# Substitutions in a minibinder against a Rhodobacterales acyl dehydratase

The target is an acyl dehydratase from Rhodobacterales.

Target sequence: MFFEDFTMDFEFQTSSRKISKKEILNFALEWDPQSFHIDEVAAQQSPYGGIIASGWQTLLVAFKLILDTKLFSESSIGSPGMNYVKWILPVRPDNSLQVFGKVVSCKKSKSKPDRGFVNIAYSVIRNKDELVCSYEATHLLWCRNN

Starting binder sequence: SLETFGDLVHRLARRAVRKAEKHLDEVSGPSRRAIREARRFLDENEPNRQEDANSRRSLGIAESLGKNPDIARFLD

Computed backbone of the complex, before any changes:
């Protein structure tokens, strides 16, 4: 889809993906080696009561699910940023993650009329019923007529 | 899609409120008020695919209950 296809009423959802304990530990050992992400005993003694995924891994899993929709495959020029990221409930081993997106802003580029900015509010849910992350990303997209 | 964004966030908020209501005796006074206000809003407002304000408030309920440590311990 191109910039013009993302209207203010546009919504979409991704497929679901399970996140294993093994991938949680492997990610955290490299990128986020906090005790409640890597050490079973420390995690059990933490406020979390067990291992939880890094919040950064949740964003990367969500982004891959979004890209797998192919909605952006022909048009994406990248992203200039996110307006907010809110981590809500923890992501635990064997949770299934899914993303819902809603367009909240559409603005054509002032300086480059062949592209535009689409802001999408994302809700990342675990096990189809609980909110784990809420964030808004800006997508820079080609116009269809460039 | 079978479920809209408005339907989703309303469902998420209702589930959070239902779980939290089982523990009203175990939370602070401000937390009890927050749970009861959320329930009142959800009972008075149906999911509306064309009304973004209701969807934003339902999302805000799911966010605020999940970020309140006093409540979240019963949601997790």
């Amino acid at each position: 889809m191109f910039f013009e296809d993302f209207t203010m009423d546009f919504e979409f959802q991704t497929s679901s993906r399970k996140i294993s304990k093994k991938e949680i530990l492997n990610f955290a050992l490299e990128w986020d080696p906090q005790s409640f992400h890597i050490d079973e005993v420390a995690a059990q003694q933490s406020p979390y009561g067990g291992i939880i995924a890094s919040g950064w891994q949740t964003l990367l899993v969500a982004f891959k699910l979004i890209l797998d929709t192919k909605l952006f495959s022909e048009s994406s020029i990248g992203s200039p940023g996110m307006n907010y990221v809110k981590w809500i409930l923890p992501v635990r081993p064997d949770n299934s993650l899914q993303v819902f997106g809603k367009v909240v802003s559409c603005k054509k580029s002032k300086s480059k009329p062949d592209r535009g900015f689409v802001n999408i509010a994302y809700s990342v849910i675990r096990n189809k019923d609980e909110l784990v992350c809420s964030y808004e990303a800006t997508h820079l997209l080609w116009c269809r007529n460039n | 899609s079978l479920e809209t964004f408005g339907d989703l966030v309303h469902r998420l908020a209702r589930r959070a409120v239902r779980k939290a209501e089982k523990h009203l005796d175990e939370v602070s006074g401000p937390s009890r008020r927050a749970i009861r206000e959320a329930r009142r809003f959800l009972d008075e407002n149906e999911p509306n695919r064309q009304e973004d304000a209701n969807s934003r408030r339902s999302l805000g309920i799911a966010e605020s209950l999940g970020k309140n440590p006093d409540i979240a311990r019963f949601l997790d």

All structures and outcomes described here are computed predictions, and none has been measured in an experiment.

1. Compared with the running best, here the starting design, the binder carrying leucine 12 to methionine shows a predicted loss of affinity. Leu12, in the binder's first helix, lies against target Ile125, Asp129 and Glu130. Methionine keeps all three and also reaches Leu131, so the contacts do not explain the loss. Its more flexible chain may cost more to hold in place.

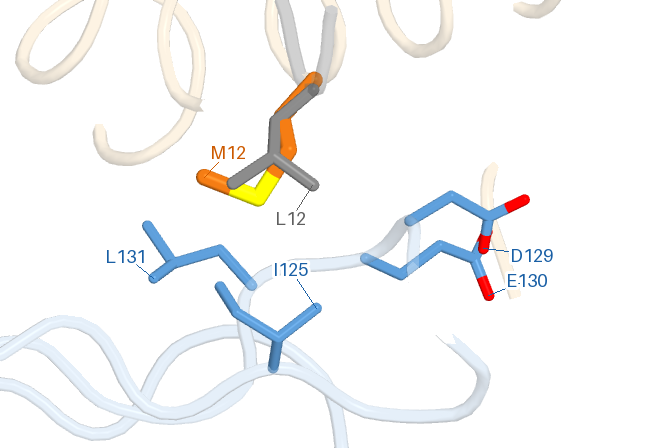
Leucine 12 to methionine, with the old side chain in gray, the new one in orange, and target Ile125, Asp129, Glu130 and Leu131 in blue. Only one of the repeated predictions is pictured each time, with dashes for its possible hydrogen bonds; only those that persist from model to model count as bonds in the text.

2. With leucine 2 to isoleucine and arginine 11 to tyrosine, the interface is likely much worse than that of the running best. Binder position 2 gives up a marginal contact with target Gln13. In the first helix, Arg11 hydrogen-bonds to the backbone of target Lys128, whereas tyrosine bonds to Asp129, which binder Leu12 no longer packs against. Removing a positive charge beside that aspartate may hurt, but the two substitutions cannot be separated.

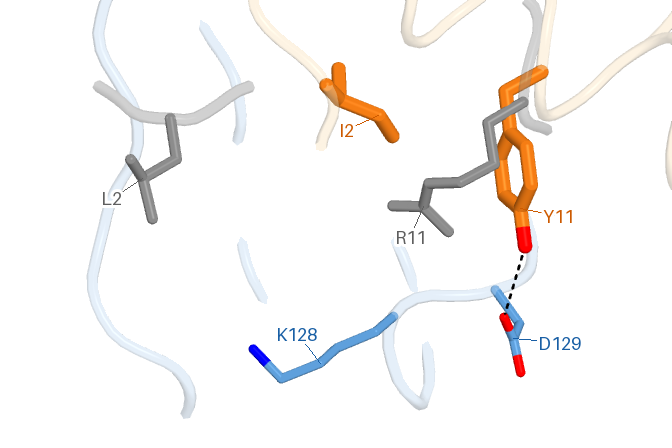
Arginine 11 to tyrosine and leucine 2 to isoleucine, with target Lys128 and Asp129.

3. The predicted affinity conferred by leucine 12 to asparagine and glutamate 63 to serine falls far below that of the running best. The mutant has no reliable docked arrangement, so only the old contacts can guide us. Asparagine puts a polar group where leucine covered target Ile125. In the binder's third helix, serine cannot replace the salt bridge from Glu63 to target Lys86. Either could be responsible.

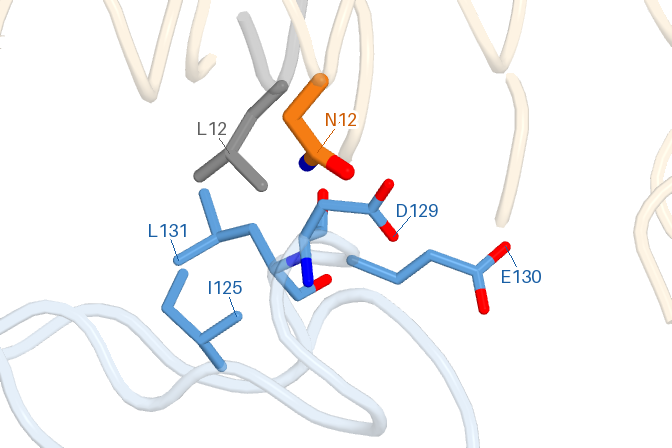
Leucine 12 to asparagine, with target Ile125, Asp129, Glu130 and Leu131.

4. If the binder acquires serine 1 to aspartate and glycine 66 to alanine, the complex is expected to be much less stable. The binder's N-terminal residue loses its hydrogen bond to target Gln13. In the third helix, Ala66 settles against target Leu89, which glycine only grazed, but binder Leu75 loses its packing on that same leucine. The added methyl may displace a better contact, though the aspartate could also be at fault.

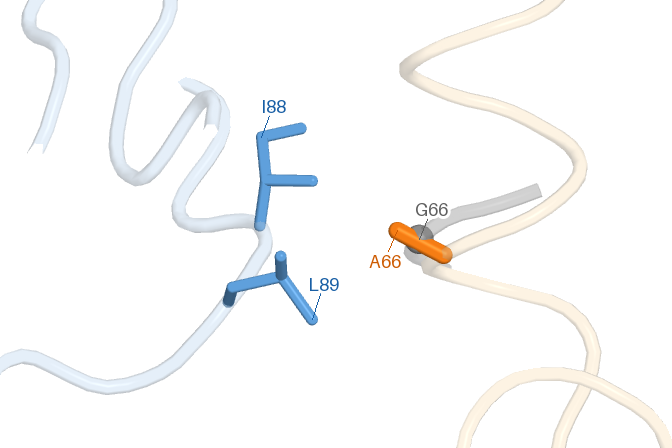
Glycine 66 to alanine, with target Ile88 and Leu89.

5. Carrying alanine 62 to threonine, the binder forms a modelled interaction weaker than that of the running best. Ala62, in the third helix, just brushes target Ile88 and Leu131. Threonine packs against Leu131, but binder Phe5, Leu12 and Leu75 lose contact with target Phe100, Glu130 and Leu89, respectively. Such scattered losses suggest that the branched side chain shifts how the whole binder sits.

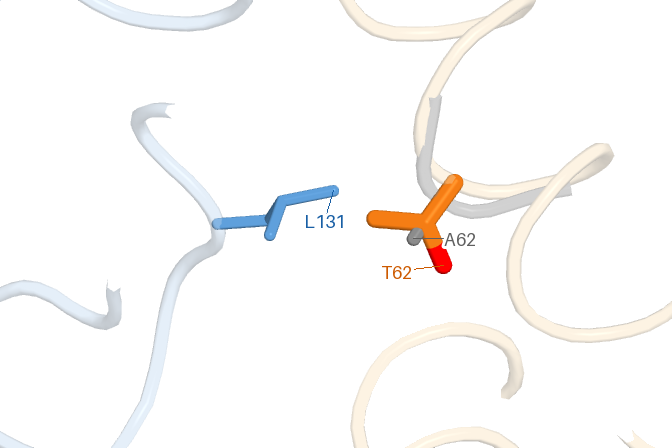
Alanine 62 to threonine, with target Leu131.

6. Relative to the running best, the binder with threonine 4 to glutamate shows a large predicted loss of affinity. Thr4, in the N-terminal loop, makes only glancing contact with target Glu11, and the mutant cannot be placed on the target with confidence. Repulsion between the two carboxylates is a plausible cause.

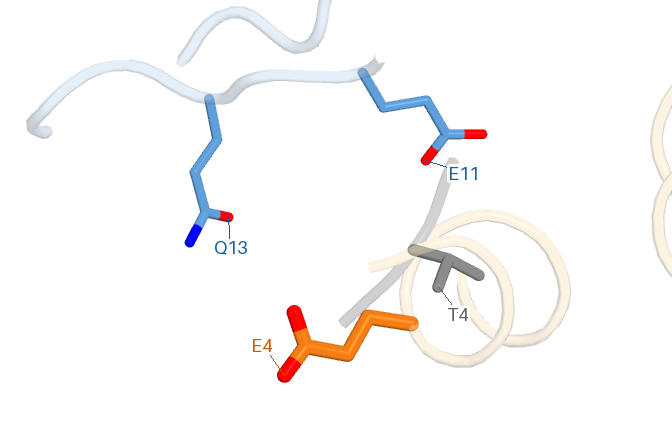
Threonine 4 to glutamate, with target Glu11 and Gln13.

7. For leucine 8 to tryptophan with valine 9 to leucine, the interface is likely far worse than the running best's. In the first helix, Leu8 rests on target Phe100 and Ile125, while Val9 skims Ser123. No convincing complex emerges for the mutant. Enlarging two neighbors that face the target's strands may leave the helix no room to lie down.

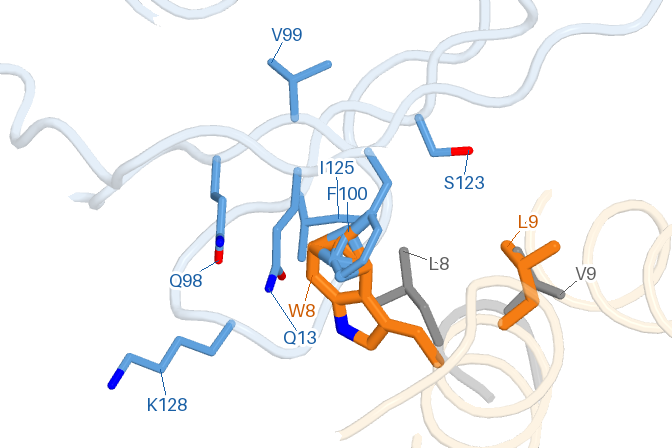
Leucine 8 to tryptophan and valine 9 to leucine, with target residues including Phe100, Ser123 and Ile125.

8. The computed affinity with alanine 62 to proline trails that of the running best by a wide margin. The light contacts with target Ile88 and Leu131 give way to no dependable binding mode. Proline lacks a backbone amide hydrogen and probably distorts the third helix right beside binder Glu63. Like threonine, it suits a helix less well than alanine does.

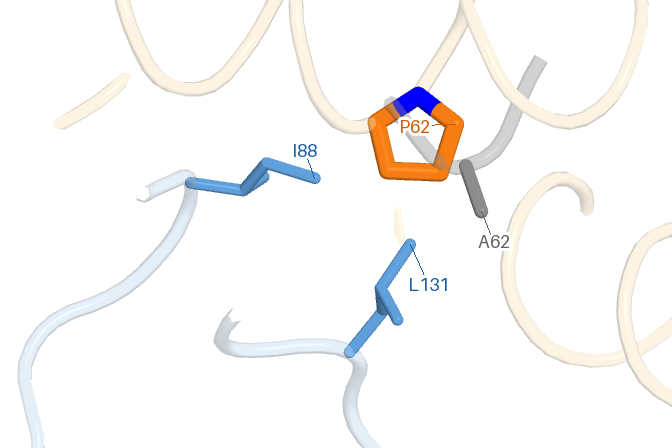
Alanine 62 to proline, with target Ile88 and Leu131.

9. Once the binder acquires lysine 67 to glutamine, the complex is predicted to be more stable. Lys67, in the third helix, only packs against target Ile88. Glutamine retains that packing and adds a hydrogen bond to the backbone of target Trp87, while binder Ser1 gains a backbone bond to target Gln13. A neutral amide seems to suit this strand, perhaps also because it removes a positive charge near target Lys86. This mutant becomes the running best.

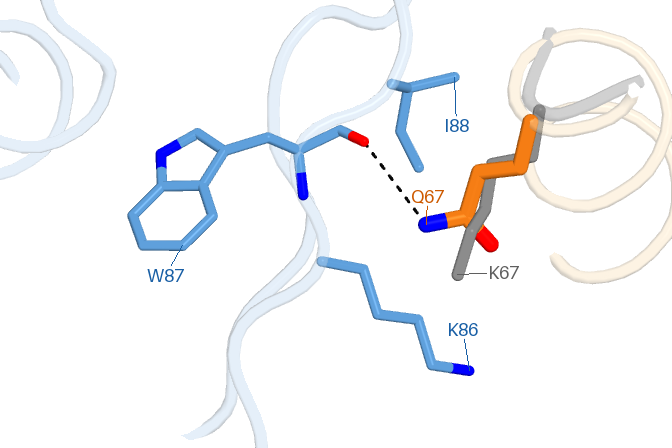
Lysine 67 to glutamine, with target Lys86, Trp87 and Ile88.

10. Carrying phenylalanine 5 to tryptophan and valine 9 to histidine, the binder is expected to interact more strongly than the running best. Trp5 keeps phenylalanine's backbone hydrogen bond to target Glu11 and its packing on Glu11, Phe100 and Lys102, and the larger ring spreads onto Gly101, Ala121, Tyr122 and Ser123. One helical turn along, His9 hydrogen-bonds to target Ser123, which valine hardly reached. Both the broader coverage and the polar bond could contribute, and the pair is carried forward.

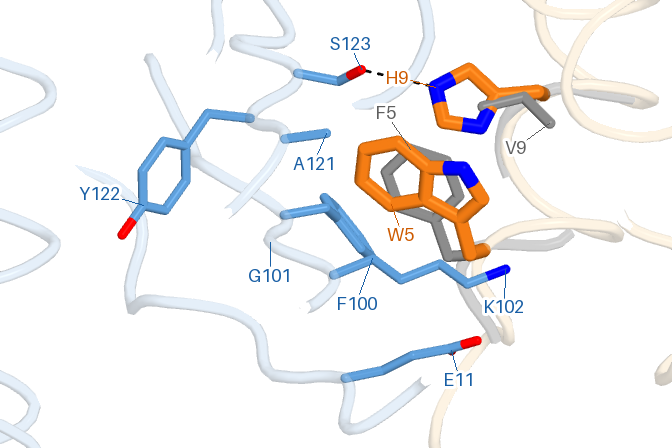
Phenylalanine 5 to tryptophan and valine 9 to histidine, with target Glu11, Phe100 to Lys102, and Ala121 to Ser123.

11. Against the running best, the binder carrying arginine 14 to alanine shows essentially no change in predicted affinity. Although position 14 is in the first helix, neither side chain makes lasting contact with the target, which is probably why the charge is dispensable. Arginine stays.

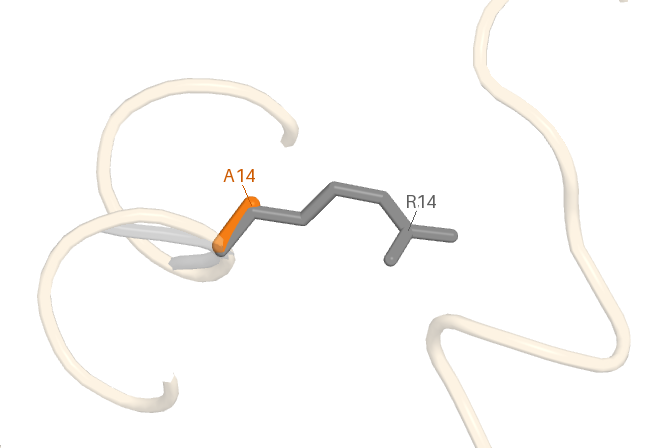
Arginine 14 to alanine, with no target residue near enough to draw.

12. With leucine 2 to proline and asparagine 48 to lysine, the interface is likely about equal to that of the running best. Both positions lie in binder loops. Proline grazes target Gln13 much as leucine does, and position 48 stays clear of the target. Neither substitution is kept.

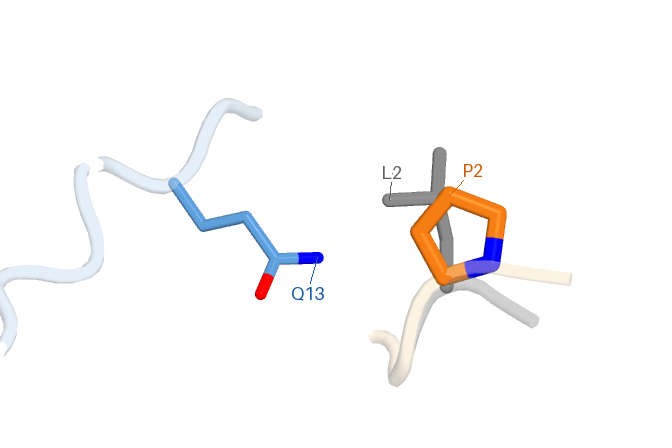
Leucine 2 to proline, with target Gln13.

13. The predicted affinity conferred by leucine 65 to phenylalanine roughly equals that of the running best. Neither side chain at this third-helix position engages the target. Binder Ala62 moves into closer contact with target Leu131, with no evident benefit, and leucine is retained.

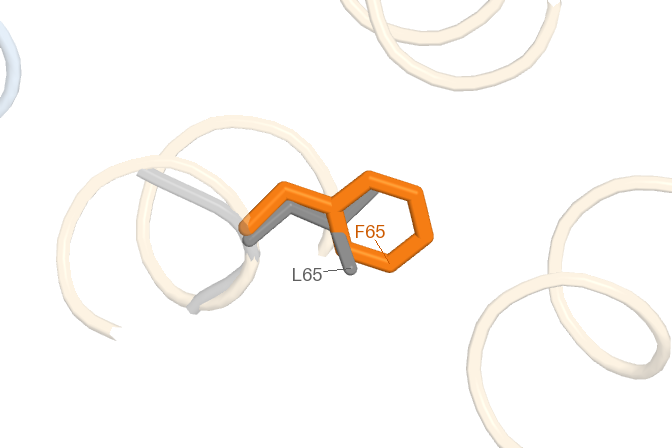
Leucine 65 to phenylalanine, with no target residue close enough to show.

14. Should the binder acquire leucine 2 to asparagine and leucine 8 to valine, the modelled complex will be less stable. Position 2 remains at the fringe of target Gln13. Val8 still meets target Phe100 but no longer reaches Ile125. The shortened hydrophobic side chain is the likelier cause, although it is not tested alone.

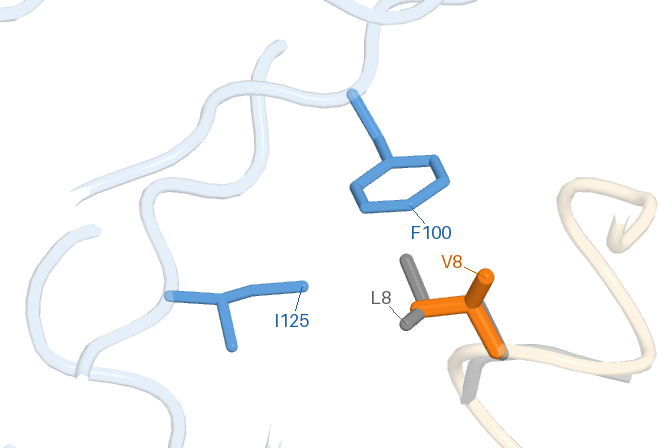
Leucine 8 to valine, with target Phe100 and Ile125.

15. Carrying tryptophan 5 to leucine and leucine 12 to phenylalanine, the binder forms a far weaker predicted interaction than the running best. Leu5 holds the backbone bond to target Glu11, but its packing shrinks to Phe100 and Lys102. Phe12 keeps target Ile125 and Asp129 and loses Glu130. Giving up the broad indole surface probably matters, yet both positions lose contacts and either may contribute.

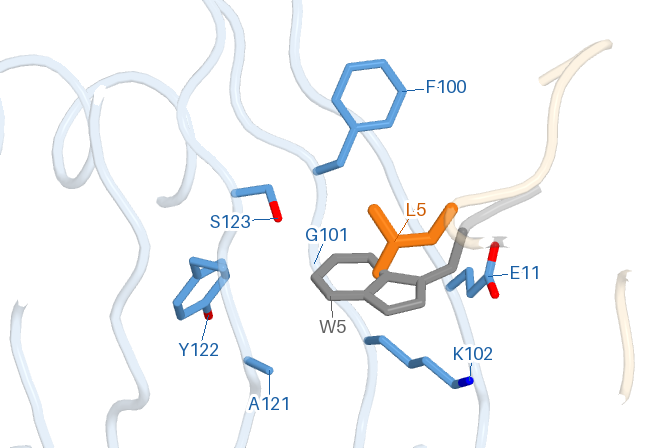
Tryptophan 5 to leucine, with target Glu11, Phe100 to Lys102, and Ala121 to Ser123.

16. Compared with the running best, the binder with threonine 4 to valine shows about the same computed affinity. Valine, like threonine, only brushes target Glu11. Elsewhere, binder Glu3 gains a backbone hydrogen bond to target Gln13, and binder Leu8 slips off target Ile125. The hydroxyl appears unnecessary, which fits the idea that glutamate's charge or length is the trouble in mutant 6. Threonine remains.

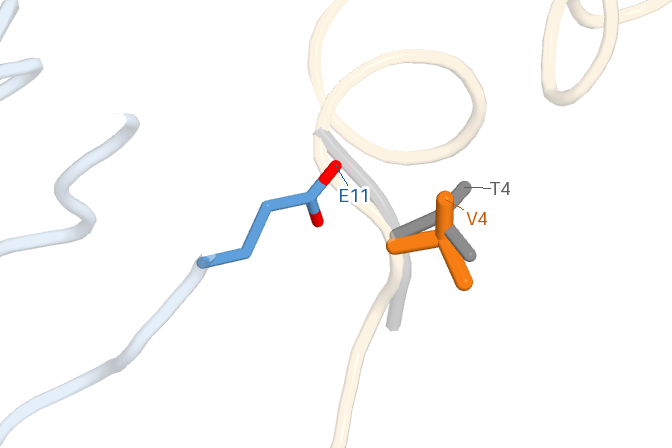
Threonine 4 to valine, with target Glu11.

17. For histidine 10 to phenylalanine with asparagine 54 to valine, the interface is likely better than that of the running best. These positions, in the first and third helices, have no stable target contact before or after. Binder Glu3 gains a backbone bond to target Gln13, but it does so in mutant 16 without benefit, so the contacts do not account for the gain. The effect may come through the binder's own fold. Both substitutions are carried forward.

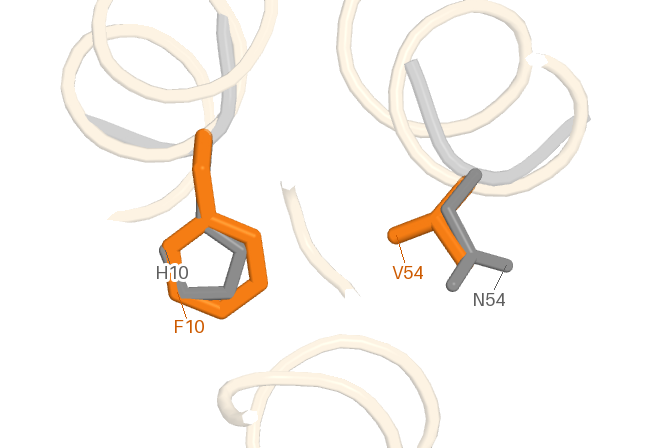
Histidine 10 to phenylalanine and asparagine 54 to valine, with no target residue near enough to draw.

18. The expected affinity with glutamate 63 to leucine trails that of the running best. Leucine keeps the packing on target Ile88 and adds Leu131, but forfeits the salt bridge to Lys86 and the hydrogen bond to Ser134. Binder Gln67 also loses its bond to the backbone of target Trp87. Extra hydrophobic contact apparently cannot replace this polar network.

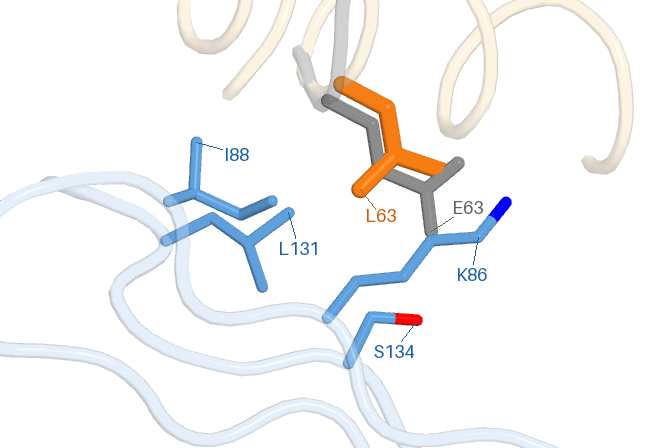
Glutamate 63 to leucine, with target Lys86, Ile88, Leu131 and Ser134.

19. If the binder acquires tryptophan 5 to tyrosine and aspartate 76 to arginine, the complex is predicted to be less stable. Tyr5 preserves much of tryptophan's footprint and bonds to the backbone of target Ala121, but no longer covers Tyr122 or Ser123. At the binder's C-terminus, Asp76 forms salt bridges with target Arg92 and Arg126. Arginine loses both, instead contacting target Tyr48 and the backbone of Pro47, and binder Lys19 ends up near the like charge of target Arg126. The charge reversal is a natural suspect, though the smaller ring may share the blame.

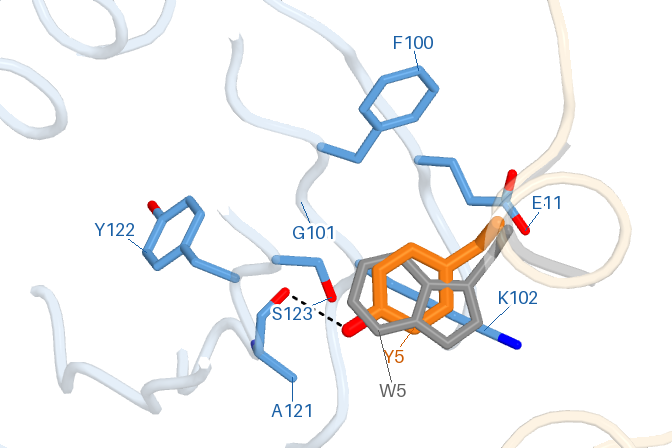
Tryptophan 5 to tyrosine, with target Glu11, Phe100 to Lys102, and Ala121 to Ser123.

The best design overall is mutant 17, which is predicted to bind far better than the start, with a confidently modelled interface. It carries lysine 67 to glutamine, phenylalanine 5 to tryptophan, valine 9 to histidine, histidine 10 to phenylalanine and asparagine 54 to valine.

Final binder sequence: SLETWGDLHFRLARRAVRKAEKHLDEVSGPSRRAIREARRFLDENEPNRQEDAVSRRSLGIAESLGQNPDIARFLD

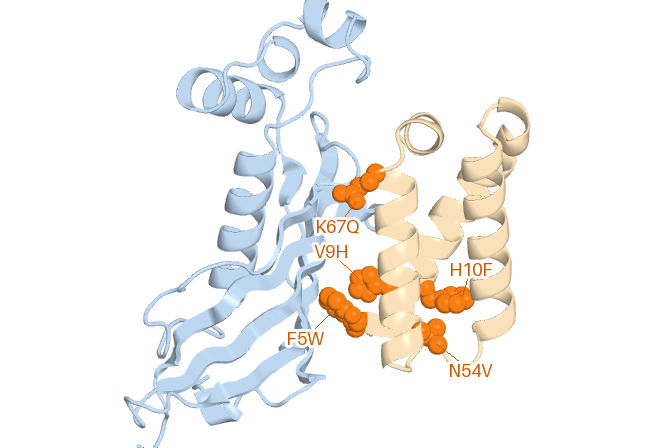
The whole final complex, with the target in pale blue, the binder in pale orange, and the side chains that differ from the start as orange spheres.

Against this target, the predictions favor a first helix lying closely along the strands. They favor a broad aromatic ring at binder position 5 over target Phe100 to Lys102 and Ala121 to Ser123, together with a hydrogen-bonding residue at 9 for target Ser123. Leucine is the best side chain tried at 8 and 12, both of which rest on target Ile125, and Arg11 complements the target's Lys128 backbone and Asp129.

Elsewhere, the models prefer matched polar groups: glutamate at binder position 63 for target Lys86 and Ser134, glutamine at 67 for the backbone of target Trp87, and probably an acid at 76 for target Arg92 and Arg126. Salt bridges from binder Lys19 to target Glu130 and from binder Asp52 to target Lys102 are present in both the starting and final designs, but those positions are never varied.

The predictions argue against glutamate at binder position 4, threonine or proline at 62 and, less certainly, anything larger than glycine at 66. They also caution against adding hydrophobic contact for its own sake, since packing on target Leu131 is gained repeatedly and never comes with an improvement.